Client: The site I'm asking about has a loop tyrosine among acidic and aromatic neighbours. It belongs to gamma-glutamylcyclotransferase from Mucilaginibacter, and the binder is an 87-residue minibinder.

Target sequence: MEITNRFLFVYGTLLQPGNEFADYLNKHCKFINKGKVNGRLYDIGEYPGAVINNAEALFIHGGIFMMDEPEVILNIIDDYEGIGEAYDHPQEYTRELVNILTVNGAENCWMYLYNLPVSTYRQIISGDYMLYLNNAAK

Starting binder: MTLEEILAKYREKMGKKLLYLVRKAVEEGPEAVTESSMKSVIRVARKKGFDDLADEVEALGSVEAFREAILAYKDYEERNGGFLLYR

Predicted starting complex, target first:
């Protein structure tokens, strides 16, 4: 790969208003399209975690964003997600290129995947974290 | 400032690190917070320029003291209405 992939699939709190980290990312990422991927979404506590599985009937829903400076932005998000040599193992998240389904076909996007056991967490059946938060606020 | 107040000051600026450690301590017990975790907090704080946080954690001198600080931080956040693990 000659150029770092510019697409980021966001399914969680990363672009949620009221967080200065999220505000930075909103300045540097442009929304491209809705997307989804087969898998399950969990409420980890204060933030969600995604576990993808191509055989899964359920979907994780989110948005595809184009990063203006992917190397810089991914370094910042990695650090926020606890990925890097300064962090102990096992890490809570990994970052992977994932094939994300859109109305126009598939796009390869960076995605943060939960890397720890999920059996004790509530599954978000809809796969839609923003919908889940909106329903909890009611 | 107390250490739990300094931890709260940096809650979001440390990303998910502090919430993760609190959750480990609650769900798996304080022993799940390891010396490696303590060192990681110091390294991350130094990398980000949060020298007041790094100095205070280093000054604790033991992982046992660090575990107590994480539990005190959890209690501080709960008293101040901010820490909800199961929303």

Consultant: That tyrosine is the target's Y47, and K16, L19 and R23 on the binder's second helix rest against it. The binder's third helix meets the target loop carrying A86, Y87 and D88. All structures and binding changes here are computed by a model, not measured. Each design is compared with the baseline, meaning the best design so far.

Client: What does K16T do? Binder K16 lies against target Y47, Y80, E81 and Y93, with a salt bridge to E81, a hydrogen bond to Y93 and a backbone-to-backbone hydrogen bond with Y80.

Consultant: Predicted binding is reduced, and the binder cannot be placed reliably. Threonine is short and uncharged, so it probably cannot replace lysine's reach past the tyrosines to E81.

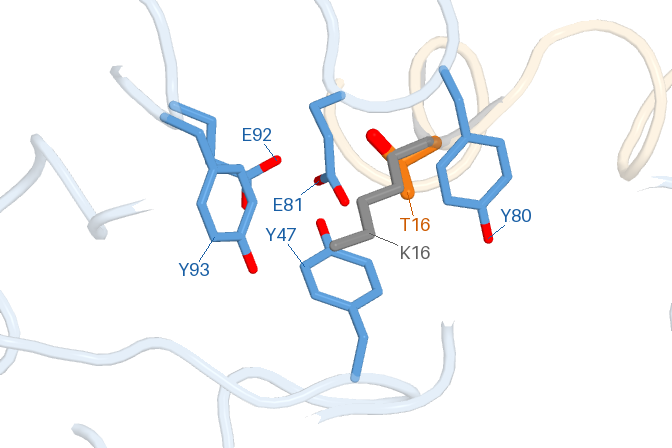
K16T overlaid on the earlier pose near target Y47, Y80, E81 and Y93, with the old side chain gray, the new one orange and target residues blue. Throughout, dashed lines are the polar contacts of just the one model drawn; some don't hold up in repeat predictions, and the text doesn't count them.

Client: And K13E, in the first helix? That lysine has no consistent target contact.

Consultant: It reduces predicted binding and leaves the binding position uncertain. No lost contact explains this, though a glutamate might be repelled by nearby target E20.

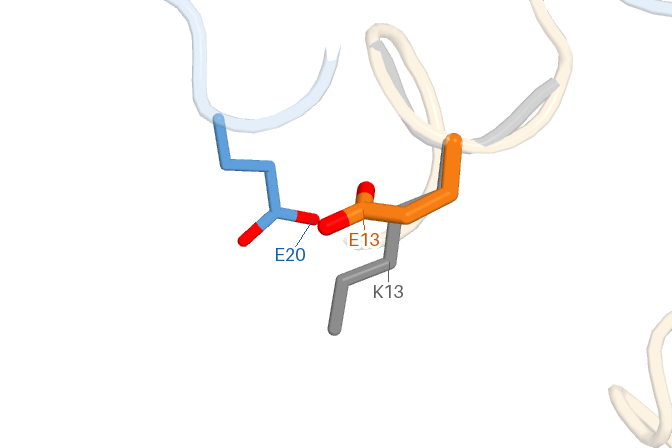
K13E overlaid on the earlier pose, with target E20.

Client: Binder F83, in a loop, just grazes target E46. How does F83Y fare?

Consultant: Predicted binding is reduced, with no dependable structure to inspect. The mutation adds only a hydroxyl, and such a faint contact offers little explanation.

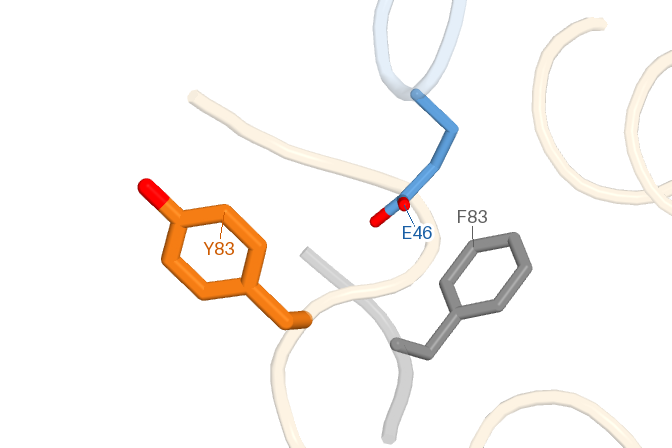
F83Y superimposed on the earlier pose, with target E46.

Client: What about S36P, in the third helix, where the serine brushes target D88?

Consultant: This design has reduced predicted binding and no clear placement. Proline restricts the backbone and might disturb neighbouring binder S37, which hydrogen-bonds to D88.

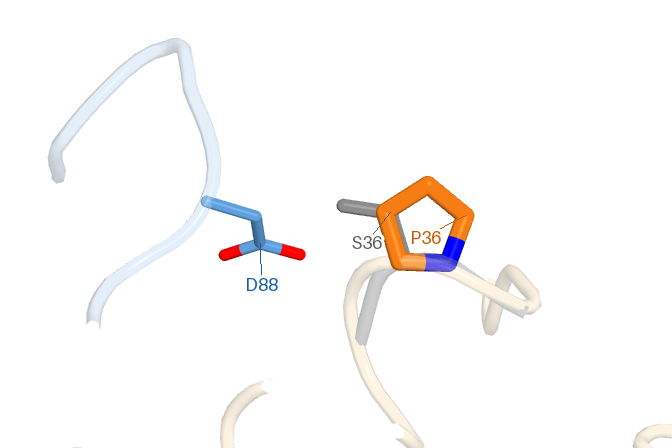
S36P overlaid on the earlier pose, with target D88.

Client: Along that helix, R43 rests on target A86 and hydrogen-bonds to its backbone. What happens with R43F?

Consultant: Predicted binding is reduced, and the modelled complex is unreliable. A phenyl ring cannot donate arginine's hydrogen bond, which plausibly loosens the hold on this loop.

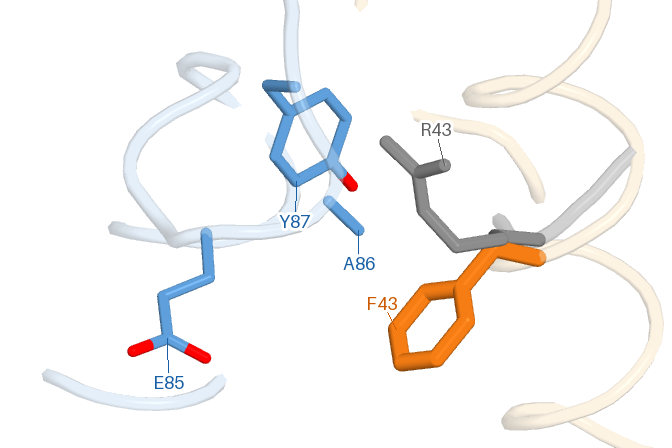
R43F beside target E85, A86 and Y87.

Client: Take R11H with S40A. Binder R11, in the first helix, skims target E46, while S40, in the third, hydrogen-bonds to the backbone of target A86.

Consultant: Together they reduce predicted binding, and no convincing arrangement emerges. Losing serine's hydroxyl may matter, but the mutations' effects cannot be separated.

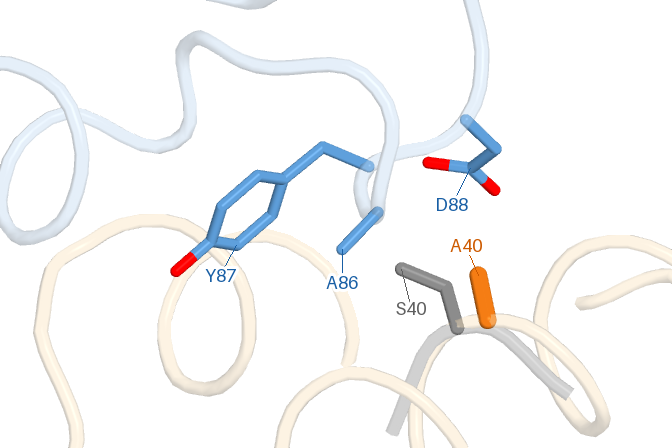
S40A superimposed on the earlier pose, with target A86, Y87 and D88.

Client: How about R43Y with L84A? Binder R43 holds target A86, and the backbone of loop residue L84 hydrogen-bonds to target E46.

Consultant: Predicted binding is reduced, with the placement in doubt. Alanine could retain a backbone bond, so suspicion leans toward the ring at position 43, as with R43F. L84A may still contribute.

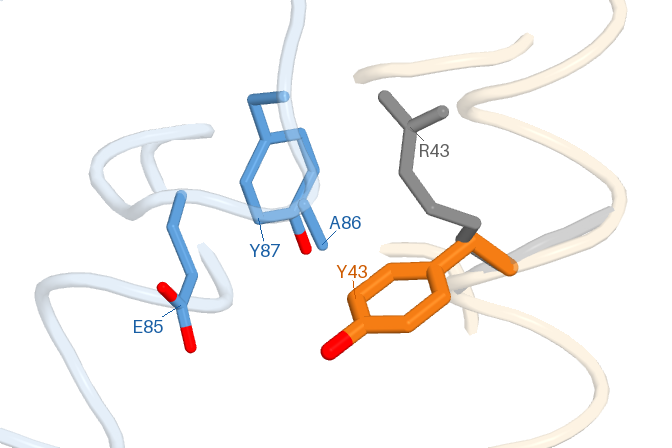
R43Y overlaid on the earlier pose, with target E85, A86 and Y87.

Client: What does K16W do, replacing the lysine that sits among the target's tyrosines and pairs with its E81?

Consultant: It reduces predicted binding and yields no trustworthy fit. Tryptophan offers aromatic surface, but is probably too bulky here and lacks the charge. The starting design remains the baseline.

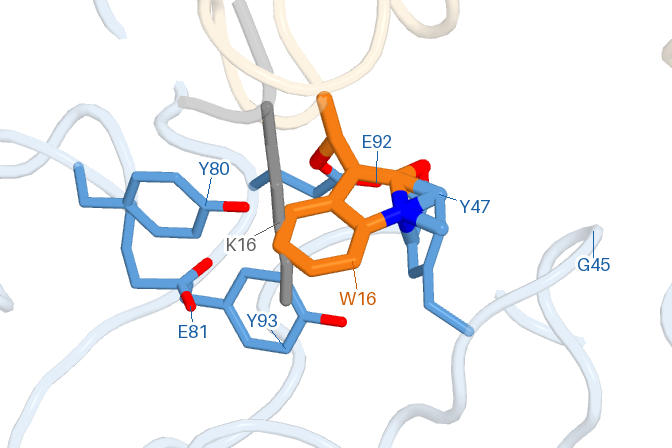
K16W among target Y47, Y80, E81 and Y93.

Client: And E12Q, in the first helix? The glutamate lightly touches target E20.

Consultant: Predicted binding is greatly improved, and this becomes the baseline. Binder Q12 brushes target G18, N19, E20 and F21. Binder K13 gains a salt bridge to E20, and binder S40 a hydrogen bond to the backbone of target D88. Removing a negative charge likely relieves repulsion from E20 and lets K13 pair with it, which also fits the K13E result.

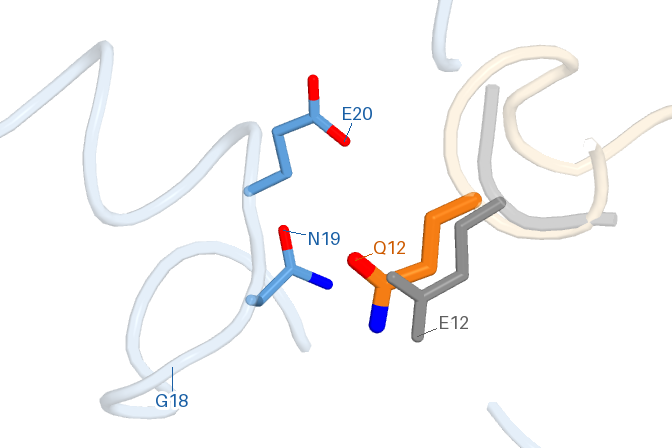
E12Q beside target G18, N19 and E20.

Client: What about K16F with Y86V? Binder K16 still contacts target Y47, Y80, E81 and Y93, while the binder's loop residue Y86 has no regular partner.

Consultant: Predicted binding is sharply reduced, and the binder finds no reliable position. Losing lysine's polar contacts is the likelier cause, although Y86V is not assessed alone.

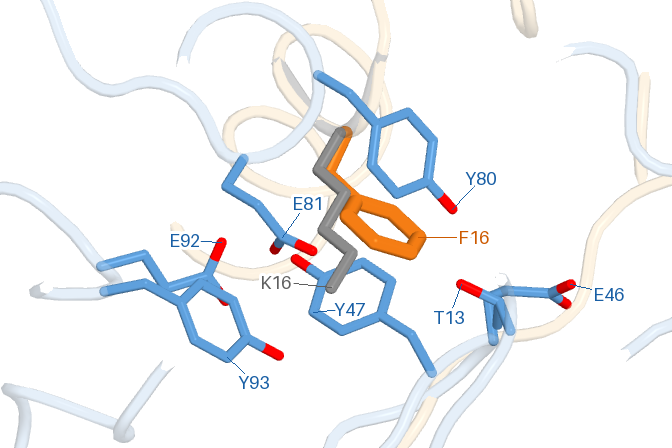
K16F overlaid on the earlier pose, with target Y47, Y80, E81 and Y93.

Client: Binder E27, in the second helix, hydrogen-bonds to target Y121. How does E27Q fare?

Consultant: It improves predicted binding and joins E12Q in the baseline. Glutamine keeps the bond to Y121, so the contacts don't explain the gain. Shedding negative charge may simply suit this acidic site.

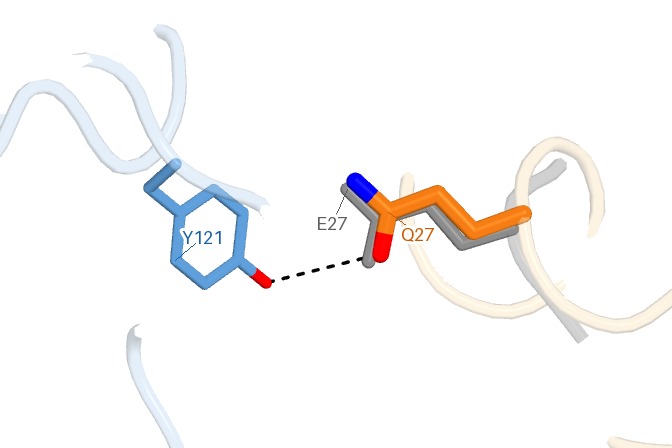
E27Q beside target Y121.

Client: And R79A, in the fifth helix, where the arginine makes no lasting target contact?

Consultant: Predicted binding is essentially unchanged. Alanine doesn't engage the target either, as expected away from the interface. The mutation is not carried forward.

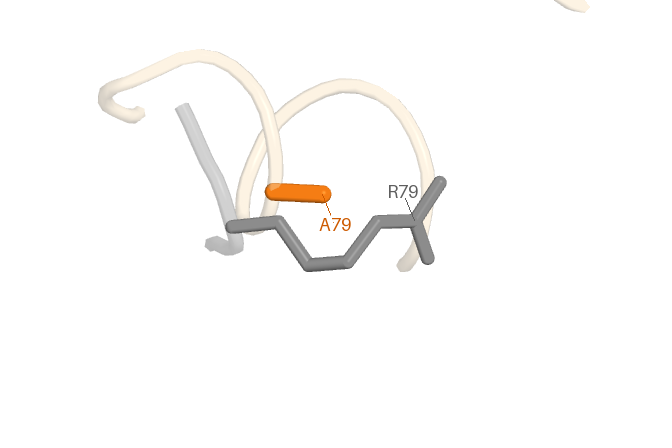
R79A, with no target residue near enough to draw.

Client: Consider K17Q with K48H. Binder K17, in the second helix, leans on target Y87 and forms a salt bridge with D88. Binder K48, in the third, forms one with target D79.

Consultant: Predicted binding is improved, and both mutations enter the baseline. Q17 still lies against Y87, H48 only grazes D79, and both salt bridges disappear. Binder Y20 gains a hydrogen bond to the backbone of target P90. Binder R23 gains one to the backbone of target I44 and settles against Y47, while losing its bond to Y121. Binder Q12 also loses a bond it had acquired to the backbone of target E20. The second helix may be seated better overall, but neither mutation can take the credit alone.

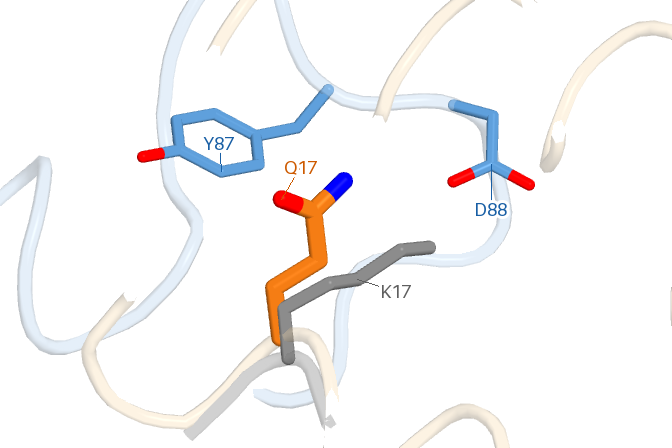
K17Q beside target Y87 and D88.

Client: What about K16N with L84F? Binder K16 has its network with target Y47, Y80, E81 and Y93, and binder L84 its backbone bond to target E46.

Consultant: The pair greatly reduces predicted binding. F84 keeps the backbone bond. N16 keeps contact with Y47 and the backbone bond with Y80, but trades the E81 salt bridge for a hydrogen bond and loses Y93. Binder R23 regains its bond to target Y121, giving up the I44 bond and Y47 packing. Asparagine's shorter reach and missing charge probably matter, though the effect isn't isolated.

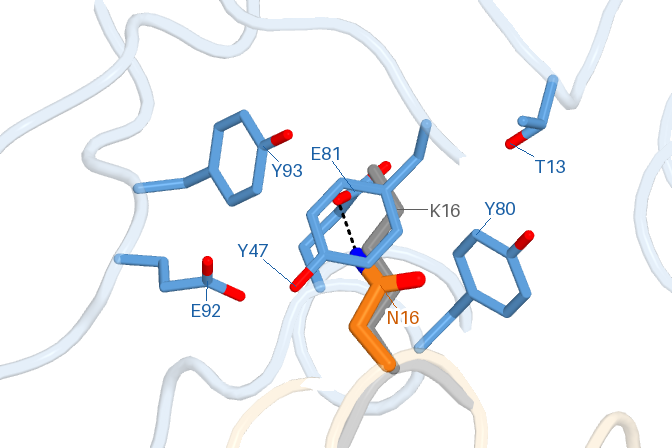
K16N among target Y47, Y80, E81 and Y93.

Client: Binder G15, in the loop before the second helix, lightly contacts target F21 and Y80. What does G15A do?

Consultant: Predicted binding is strongly reduced. Alanine holds no stable contact, and neighbouring K16 loses its hydrogen bonds to target Y80 and Y93. Binder R23 swaps its bond to target I44 for one to Y121. Glycine likely permits a backbone shape or close approach that positions K16, and even a methyl group may upset that.

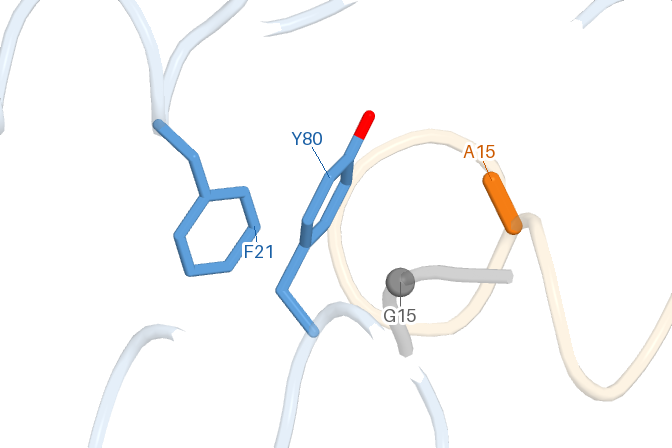
G15A beside target F21 and Y80.

Client: How does K16N fare with T34H? Binder K16 has the same tyrosine and E81 contacts on the target, and loop residue T34 skims target D88.

Consultant: Here predicted binding is much reduced. N16 retains only contact with target Y47 and a hydrogen bond to E81, and H34 has no consistent partner. Binder Y20 loses its bond to target P90, and binder R23 shifts as in the other K16N design. Binder S40 gains contact with target Y87. Since both designs share K16N, it is the likelier cause.

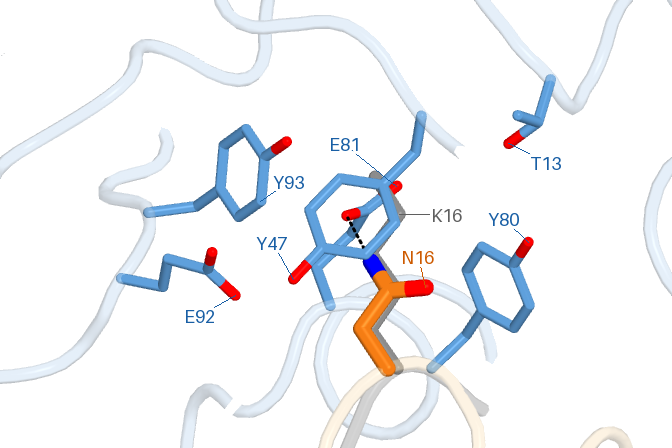
K16N with target T13, Y47, Y80, E81 and Y93.

Client: And S40Q with F83Q? Binder S40 now sits against target D88 and hydrogen-bonds to the backbones of A86 and D88. Binder F83 rests on target E46.

Consultant: Predicted binding is greatly reduced. Q40 keeps the D88 bond and meets Y87 but loses A86, while Q83 leaves E46. Binder S36 and R43 gain polar contacts with D88. However, binder Q17 loses target Y87, binder Y20 loses its bond to target P90, and binder R23 switches a bond from target I44 to Y121. A longer side chain at 40 may displace the binder, and losing the ring at 83 may add to the cost.

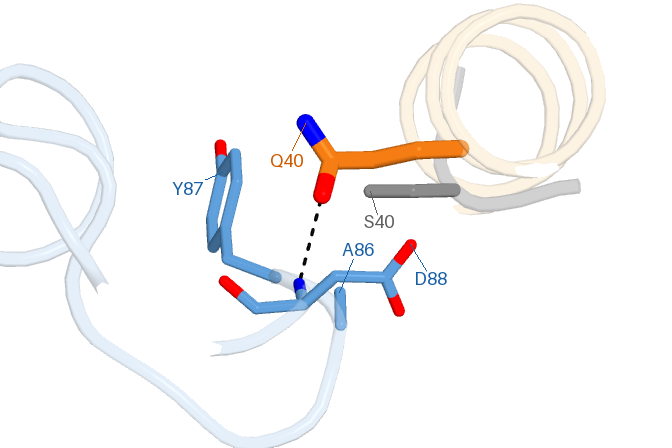
S40Q beside target A86, Y87 and D88.

Client: What about K16L with R23I? Binder K16 pairs with target E81 among the tyrosines. Binder R23 lies against target I44, Y47 and Y121, hydrogen-bonds to Y47 and the I44 and G45 backbones, and forms a salt bridge with E92.

Consultant: They reduce predicted binding by a wide margin, leaving no credible complex. Hydrocarbon side chains cannot supply those salt bridges or side-chain hydrogen bonds, which probably explains it, though each mutation's share is unknown.

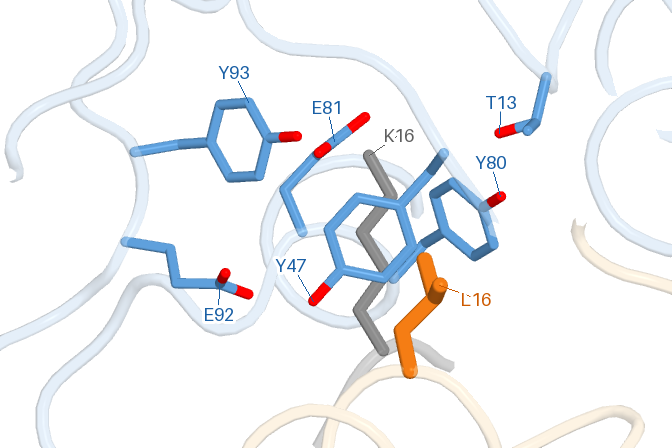
K16L overlaid on the earlier pose, with target Y47, Y80, E81 and Y93.

Client: Which design comes out best overall?

Consultant: The one carrying E12Q, K17Q, E27Q and K48H. Its predicted binding is greatly improved over the start, and its interface is modelled with confidence.

Final binder: MTLEEILAKYRQKMGKQLLYLVRKAVQEGPEAVTESSMKSVIRVARKHGFDDLADEVEALGSVEAFREAILAYKDYEERNGGFLLYR

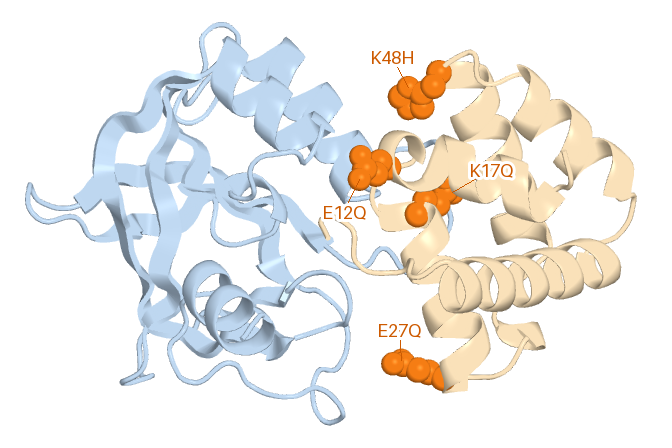
The whole final complex, with the target pale blue, the binder pale orange and side chains that differ from the start as orange spheres.

Client: So what does this target want from a binder?

Consultant: The predictions favor long, positive side chains on the second helix that lie along the target's tyrosines and reach its acids: binder K16 to target E81, and binder R23 to target E92. The evidence is firmer for K16, since R23 is never changed alone. Glycine at 15 appears necessary to position that lysine. Binder L19 and Y20 add packing, against target Y47 and L116 respectively.

On the third helix, the favored design holds the target's A86 to D88 loop through hydrogen bonds from binder S37, S40 and R43, with V44 supplying nonpolar contact. The binder's F83 ring and L84 backbone meet target E46.

Around the edge, the predictions favor glutamine over glutamate at binder positions 12 and 27, while binder K13, K24 and K47 pair with target E20, D88 and D79 respectively. Not every salt bridge is needed, as Q17 and H48 together show. They argue against an acid facing target E20, proline at binder position 36, tyrosine at 83, an aromatic ring at 43, and replacing G15 or K16.